Antibody variants against a DUF3168 protein

The target was a DUF3168 domain-containing protein from Hyphomicrobiales, possibly one domain of a longer chain.

Target sequence: MTPSYDLQLQMRALLAGDATVTALVPAANIFDRHKSPEVFPKIVLGEHQEVGDDLTFDRNTTRVFSTLHVFTRDLGLGTANKIAGAVRKALVGKIMGYVDFRFESVHFQRDPDGETGHAILSFEALFWEPAE

Starting antibody Fv: VH: DVQLQESGPSLVKPSQTLSLTCSVTGDPDSIEVWSWIRKFPGNRLEYMGYVLDDDTPYYNPSLKSRISITRDTSKNQYYLDLNSVTTEDTATYYCANNNLDYWGQGTLVTVSA VL: DIVLTQSPATLSVTPGNSVSLSCRASQSILIDLHWYQQKSHESPRLLIKFASQLESGIPSRFSGSGSGTDFTLSINSVETEDFGMYFCQQSYDRPWTFGGGTKLEIK

Backbone model:
Amino acid sequence: MTPSYDLQLQMRALLAGDATVTALVPAANIFDRHKSPEVFPKIVLGEHQEVGDDLTFDRNTTRVFSTLHVFTRDLGLGTANKIAGAVRKALVGKIMGYVDFRFESVHFQRDPDGETGHAILSFEALFWEPAE
Amino acid sequence: DVQLQESGPSLVKPSQTLSLTCSVTGDPDSIEVWSWIRKFPGNRLEYMGYVLDDDTPYYNPSLKSRISITRDTSKNQYYLDLNSVTTEDTATYYCANNNLDYWGQGTLVTVSA
Amino acid sequence: DIVLTQSPATLSVTPGNSVSLSCRASQSILIDLHWYQQKSHESPRLLIKFASQLESGIPSRFSGSGSGTDFTLSINSVETEDFGMYFCQQSYDRPWTFGGGTKLEIK
């Protein structure tokens, strides 16, 4: 299992396990692929990028960059903002094991259709694989 | 630790409003989702709904507009109101926290003429 | 609504033996399935969350497995304190729903 797939599993588990997130976005509306049903509100676990990191002599670390998307259909960006805040609180400081998980940025926009509110959250994690 | 305790009448007449209180002690600030669940005779459990810290509610569609869940943070209490009850609303009512980690003791409410 | 079907309805067991309880969902709920124990005159107690994660303070003789539609709660070497009702609950989609329960009783 790659670090980014492990991270994706943990992220989904934390979001589906957070009472505030699931009150705002049903767990059924948390998707792990870009092509998702047209339901709102929803969370889409976005792309991951793994980069090798030379933080130690044994080179057992991998840096993972992850995105997460919130999509809403309210009149403004208020619901997307509220969901993004709940998502950050559910994830930051909660990823376990070999990962130093950090929030990097959030960007709020309205998609080109003029109807969909969109929050793009960016995270960075550091995996340390134990030498055996 | 958080403790939850239901209180209210044990007998309600048909067509009246059932009103229950959940009192929260220990660590009430740890609760973000304030839920009500009921257990019918015959062991069927039904999730009734919740209210969030910002007073946003969710109600099970099966209860339609009969249900209201509200809270008073100054008293560490939250409330269930169920309107127009019938004998089919006879159940043990529970309050519960967040992801249903802790439940109150439950209170049996009988709806009878 | 997502229907959870528990079987058997009643399971008689001699203490020291092992048992398995079944919960089947009417559609895939991934791993969003939780197990509760309820003894007479007590409130429900969370045992297992997300199909297989043992709740803090729950004895390791309890374990859970499954994903999608078929889930199992296992009790290895049943103790007398384990007798009571067991319910599964899904958190995948609202409204959250419960199974009809399995009664675990002494043989």

The site comprised helical target residues R12, A16, G17, A19, T20, T22, A23, L24, K82 and K89, with loop residues D18, P26, A27 and A28. Numbering runs sequentially along each chain, and antibody residues are labelled heavy or light. All structures and binding changes came from computation, not experiment. Each variant was made from and compared with the template, the best design up to that point.

Variant 1. Light Q53T with light W96Y was predicted to strengthen binding, and became the template. Light 53 had no steady contact either way, and the smaller ring at light 96, in CDR-L3, still only grazed target T22. Heavy V33 gained contact with target A23, while heavy L52 lost packing there and heavy E32 lost its hydrogen bond to target T20. These shifts did not clearly explain the gain.

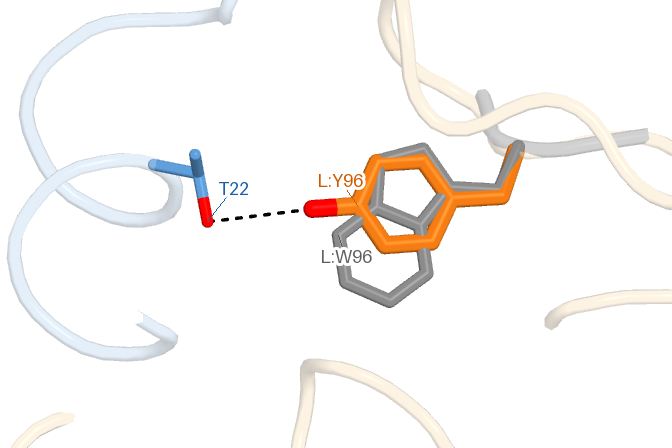
Light W96Y beside target T22, with the old side chain gray, the new one orange and the target blue. These views use one predicted model apiece and draw its polar contacts as dashes; the description keeps to bonds found in a majority of the models.

Variant 2. Heavy L52F and heavy N99D were predicted to weaken binding greatly. In CDR-H2, phenylalanine packed against target T20, A23 and L24 more fully than leucine had. In CDR-H3, however, aspartate lost asparagine's hydrogen bond to the target G17 backbone and its packing on A19. Aspartate cannot donate to a backbone carbonyl, which may have outweighed the added packing. The template stayed.

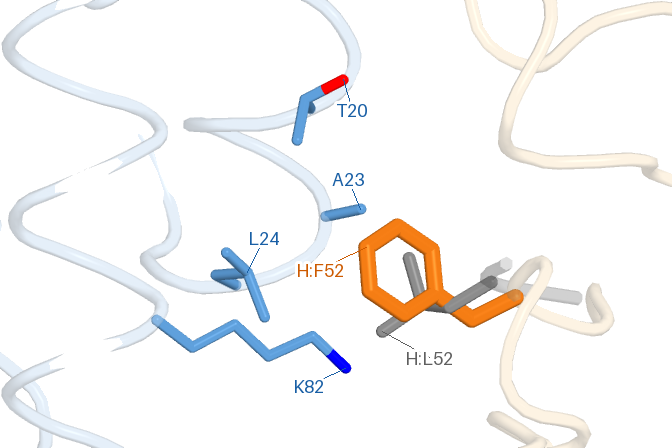
Heavy L52F with target T20, A23, L24 and K82.

Variant 3. Combining heavy L52Q, light Y92F and light D93Y was predicted to be very harmful, and the template was kept. Glutamine settled against target A23. In CDR-L3, phenylalanine retained the backbone hydrogen bond and packing with target A28 and added A27, while tyrosine at light 93 lay against A28 as aspartate had. The contacts offered no clear explanation.

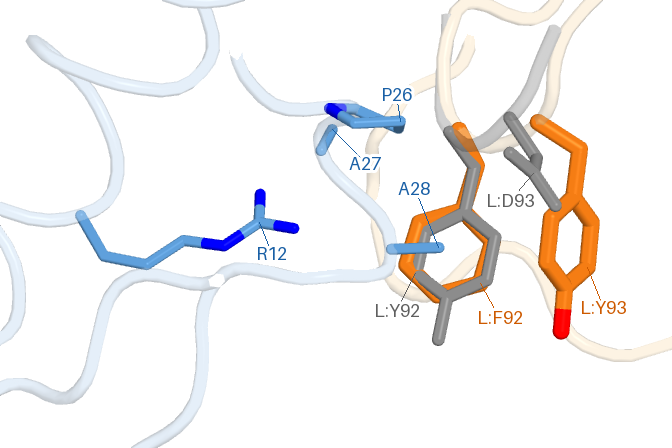
Light Y92F and D93Y with target R12, P26, A27 and A28.

Variant 4. Heavy E32K plus heavy N99P sharply weakened predicted binding and was dropped. The complex could not be modelled reliably. Proline removed the amide that had bonded to target G17, and may have strained CDR-H3. Heavy E32 had no steady contact in this template, but lysine there might have been repelled by target K89.

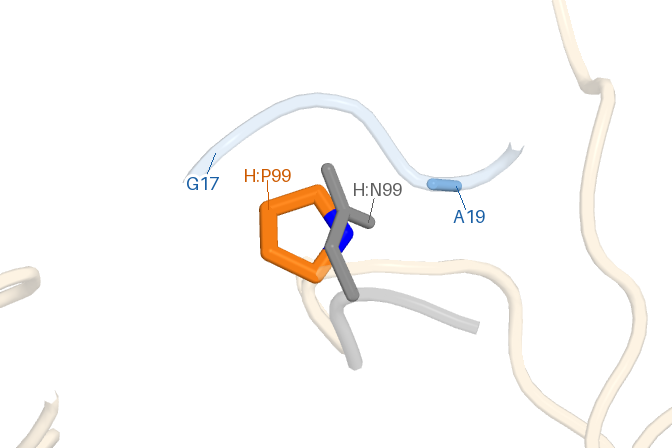
Heavy N99P laid onto the template pose, with target G17 and A19.

Variant 5. Heavy P57I, light T53Q and light D93N were together predicted to be helpful, giving a new template. Neither heavy 57 nor light 53, now back to glutamine, made steady contact. Light N93 kept aspartate's packing on target A28 without the charge, plausibly suiting a nonpolar neighbour. Heavy E32 regained its bond to target T20, though near the like-charged D18, and heavy L52 displaced heavy V33 on target A23. No single replacement could be credited.

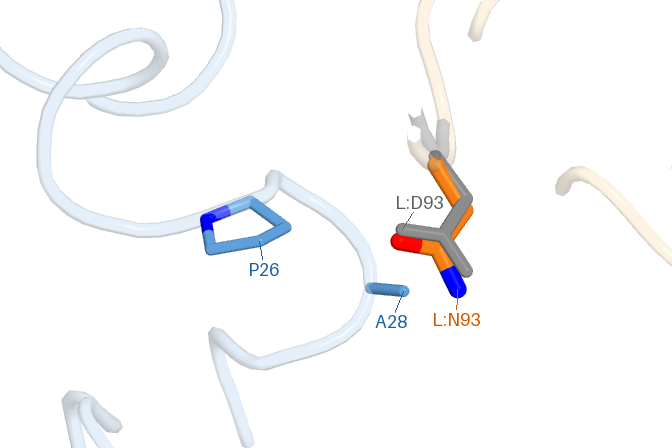
Light D93N with target P26 and A28.

Variant 6. Heavy D54F with light D32L was predicted to weaken binding severely and was not retained. Heavy 54 lost its salt bridge to target K82, although heavy D53 took it over. In CDR-L1, leucine exchanged the salt bridge to target R12 for packing on A16, and heavy N99 also lost its bond to target G17. These uncompensated polar losses seemed the likelier cause.

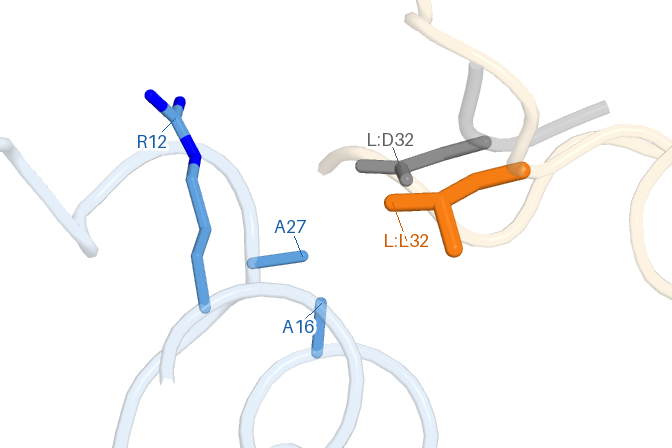
Light D32L with target R12, A16 and A27.

Variant 7. The pair heavy D54A and light I29V was predicted to strengthen binding, and became the template. Neither new side chain made steady contact. Heavy D53 again took over target K82, heavy V33 and L52 gained packing on target A23 and T20 respectively, and heavy E32 was no longer close to target D18. Heavy N98 lost packing on target A19, and light Y92 its backbone bond to target A27. The benefit may have been indirect, and heavy D54 appeared dispensable with an acid next door.

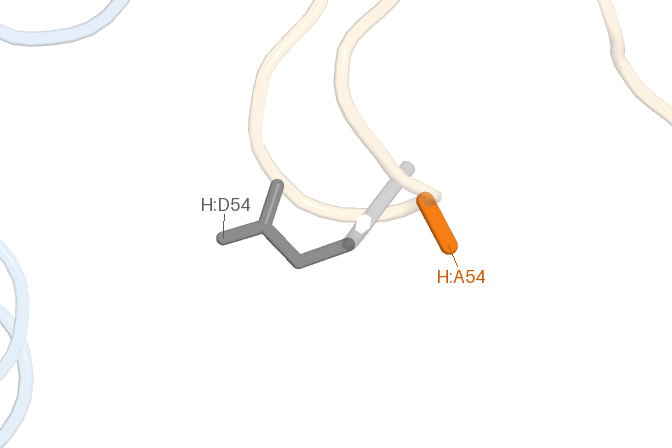
Heavy D54A, with the old binder laid onto the new pose and no target residue near enough to draw.

Variant 8. Heavy D53W and light Y92I were predicted to be strongly harmful, so the template stood. No dependable binding geometry emerged. Tryptophan removed the acid now paired with target K82, and the branched isoleucine may have fitted target A28 less well than tyrosine's flat ring.

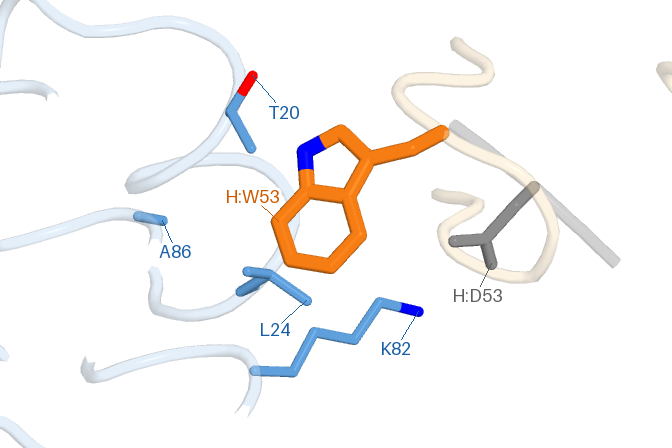
Heavy D53W laid onto the template pose, with target T20, L24, K82 and A86.

Variant 9. With light S91I and light R94Y, predicted binding fell steeply, and both were discarded. The antibody's placement became uncertain. Serine had only brushed target A27, while arginine had rested against P26. A bulkier residue at light 91 or a rigid ring at light 94 could have disturbed CDR-L3.

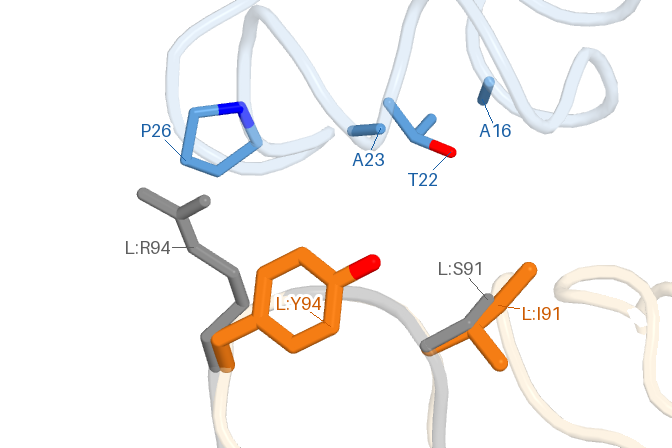
Light R94Y and S91I laid onto the template pose, with target A16, T22, A23 and P26.

Variant 10. Heavy E32D, light L30N and light D32F were predicted to weaken binding greatly, leaving the template unchanged. The modelled complex was unreliable. Phenylalanine could not replace the salt bridge to target R12, which light L30 had only skimmed. The shorter acid in CDR-H1 may also have struggled to reach target T20 and K89, both engaged by heavy E32.

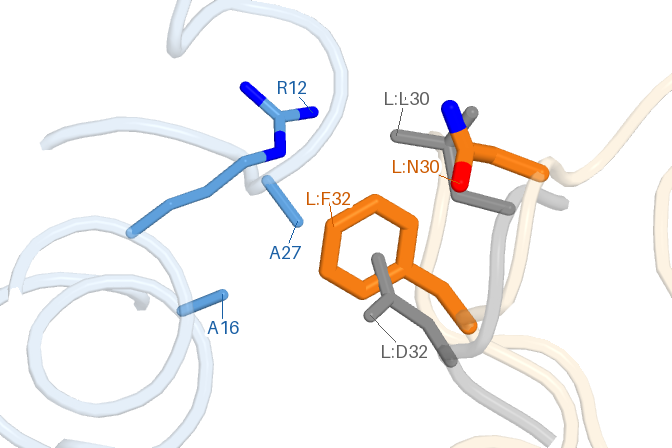
Light D32F and L30N with target R12, A16 and A27.

Variant 11. Light F50W together with light N93P was predicted to be harmful and was set aside. In CDR-L2, tryptophan covered target A16 and G17 just as phenylalanine had, gaining no new partner. Proline made only marginal contact with target A28, and heavy L52 lost packing on target T20. This looser fit may have accounted for the decline.

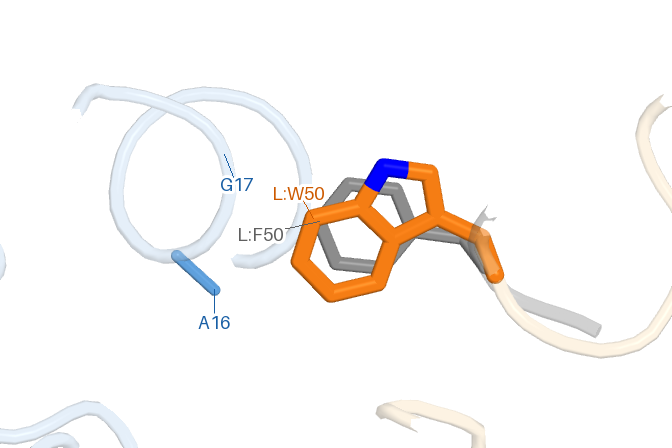
Light F50W with target A16 and G17.

Variant 12. Heavy D55N and light Y92S weakened predicted binding, and the template remained. Heavy 55 stayed at the fringe of target K82. Serine preserved the backbone bond to target A28 but not the packing, and light N93 and R94 lost their hold on target A28 and P26. A new bond from heavy N99 to the target A19 backbone apparently did not compensate.

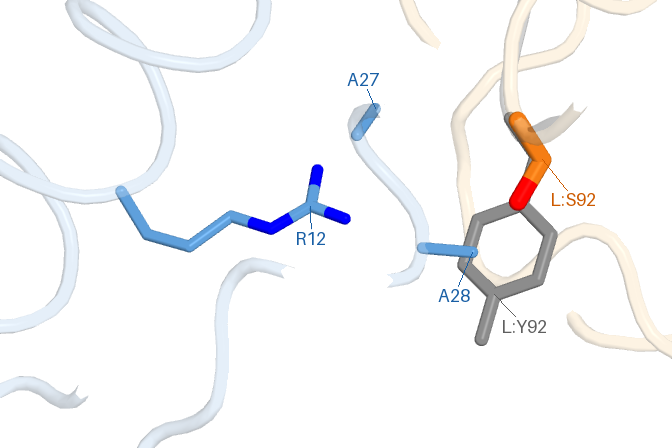
Light Y92S with target R12, A27 and A28.

Variant 13. Light D32L paired with light Y92M was predicted to be very harmful and was not adopted. Methionine maintained both the backbone bond and the packing at target A28. Leucine again traded the salt bridge with target R12 for contact with A16. As in variant 6, this suggested that nonpolar contact was a poor substitute for the charge pair.

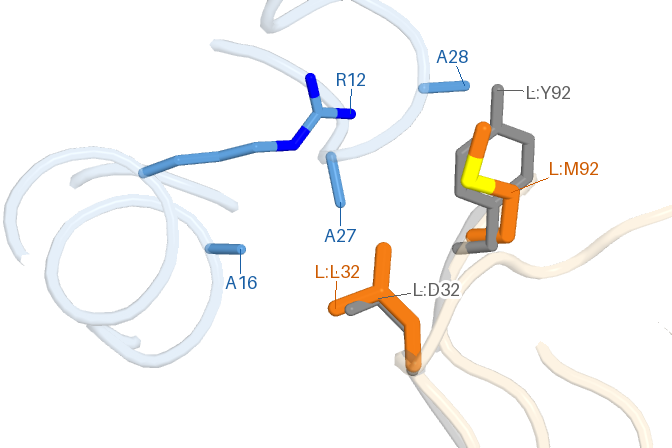
Light Y92M and D32L with target R12, A16, A27 and A28.

Variant 14. For heavy N98D with light R94E, binding was predicted to weaken drastically, so the template was retained. No trustworthy arrangement was found. Asparagine had lightly touched target A19 and T22, and arginine had packed on P26. The added negative charges may have been poorly accommodated beside these uncharged residues.

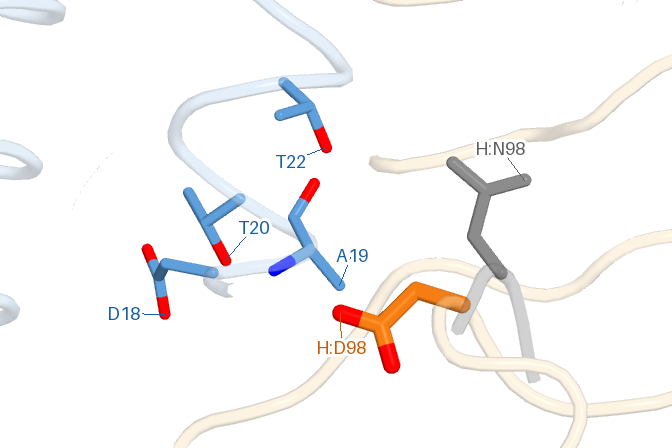
Heavy N98D laid onto the template pose, with target D18, A19, T20 and T22.

Variant 15. Heavy Y50D, light Y92H and light Y96N were predicted to weaken binding and were not carried forward. Aspartate lost tyrosine's packing and hydrogen bond at target A23, probably the main cost. Histidine kept the contacts with target A28, while light 96 lost its faint touch on target T22. Heavy N98 and light R94 formed new hydrogen bonds to T22, seemingly too little in return.

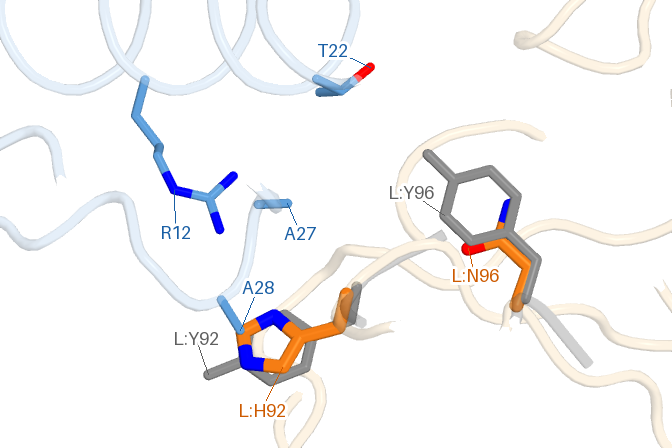
Light Y92H and Y96N with target R12, T22, A27 and A28.

Variant 16. Heavy L52Q plus light R94V was predicted to be severely harmful and was dropped. The binding mode could not be established. Glutamine put a polar group where leucine had packed on target T20 and L24, and valine may have been too short to reach target P26.

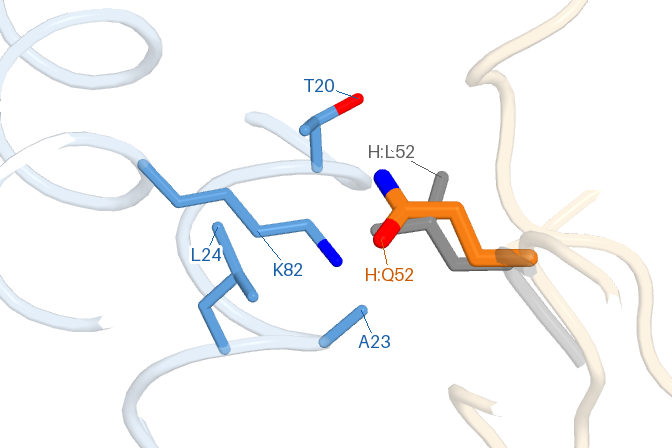
Heavy L52Q laid onto the template pose, with target T20, A23, L24 and K82.

The best design was variant 7, carrying heavy D54A and P57I and light I29V, D93N and W96Y. Its interface was modelled with confidence, and it was predicted to bind far better than the start.

Final sequence: VH: DVQLQESGPSLVKPSQTLSLTCSVTGDPDSIEVWSWIRKFPGNRLEYMGYVLDADTIYYNPSLKSRISITRDTSKNQYYLDLNSVTTEDTATYYCANNNLDYWGQGTLVTVSA VL: DIVLTQSPATLSVTPGNSVSLSCRASQSVLIDLHWYQQKSHESPRLLIKFASQLESGIPSRFSGSGSGTDFTLSINSVETEDFGMYFCQQSYNRPYTFGGGTKLEIK

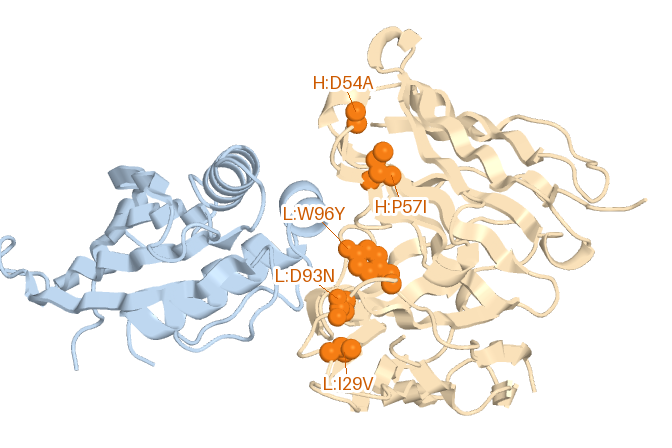
The whole final complex, with the target pale blue, the binder pale orange and side chains differing from the start as orange spheres.

For this target, the predictions favored a largely nonpolar contact surface flanked by acids: light D32 for target R12, heavy E32 for K89 and T20, and heavy D53, supported by heavy T56, for K82. Aromatic rings suited the small target residues, with light F50 over A16 and G17, heavy Y50 on A23 and light Y92 on A28. Aliphatic heavy V33 and L52 covered target A19, T20, A23 and L24. Neutral amides served at heavy N99, bonding to the target G17 backbone, and at light N93 beside A28, while the long side chain of light R94 lay on P26.

The predictions argued against removing the acids facing target R12 and K82 without a substitute, adding acids at heavy 50, 98 or 99, and replacing light Y92 or R94. Larger rings brought no evident benefit. Because replacements were always combined, these preferences remained inferences about individual positions.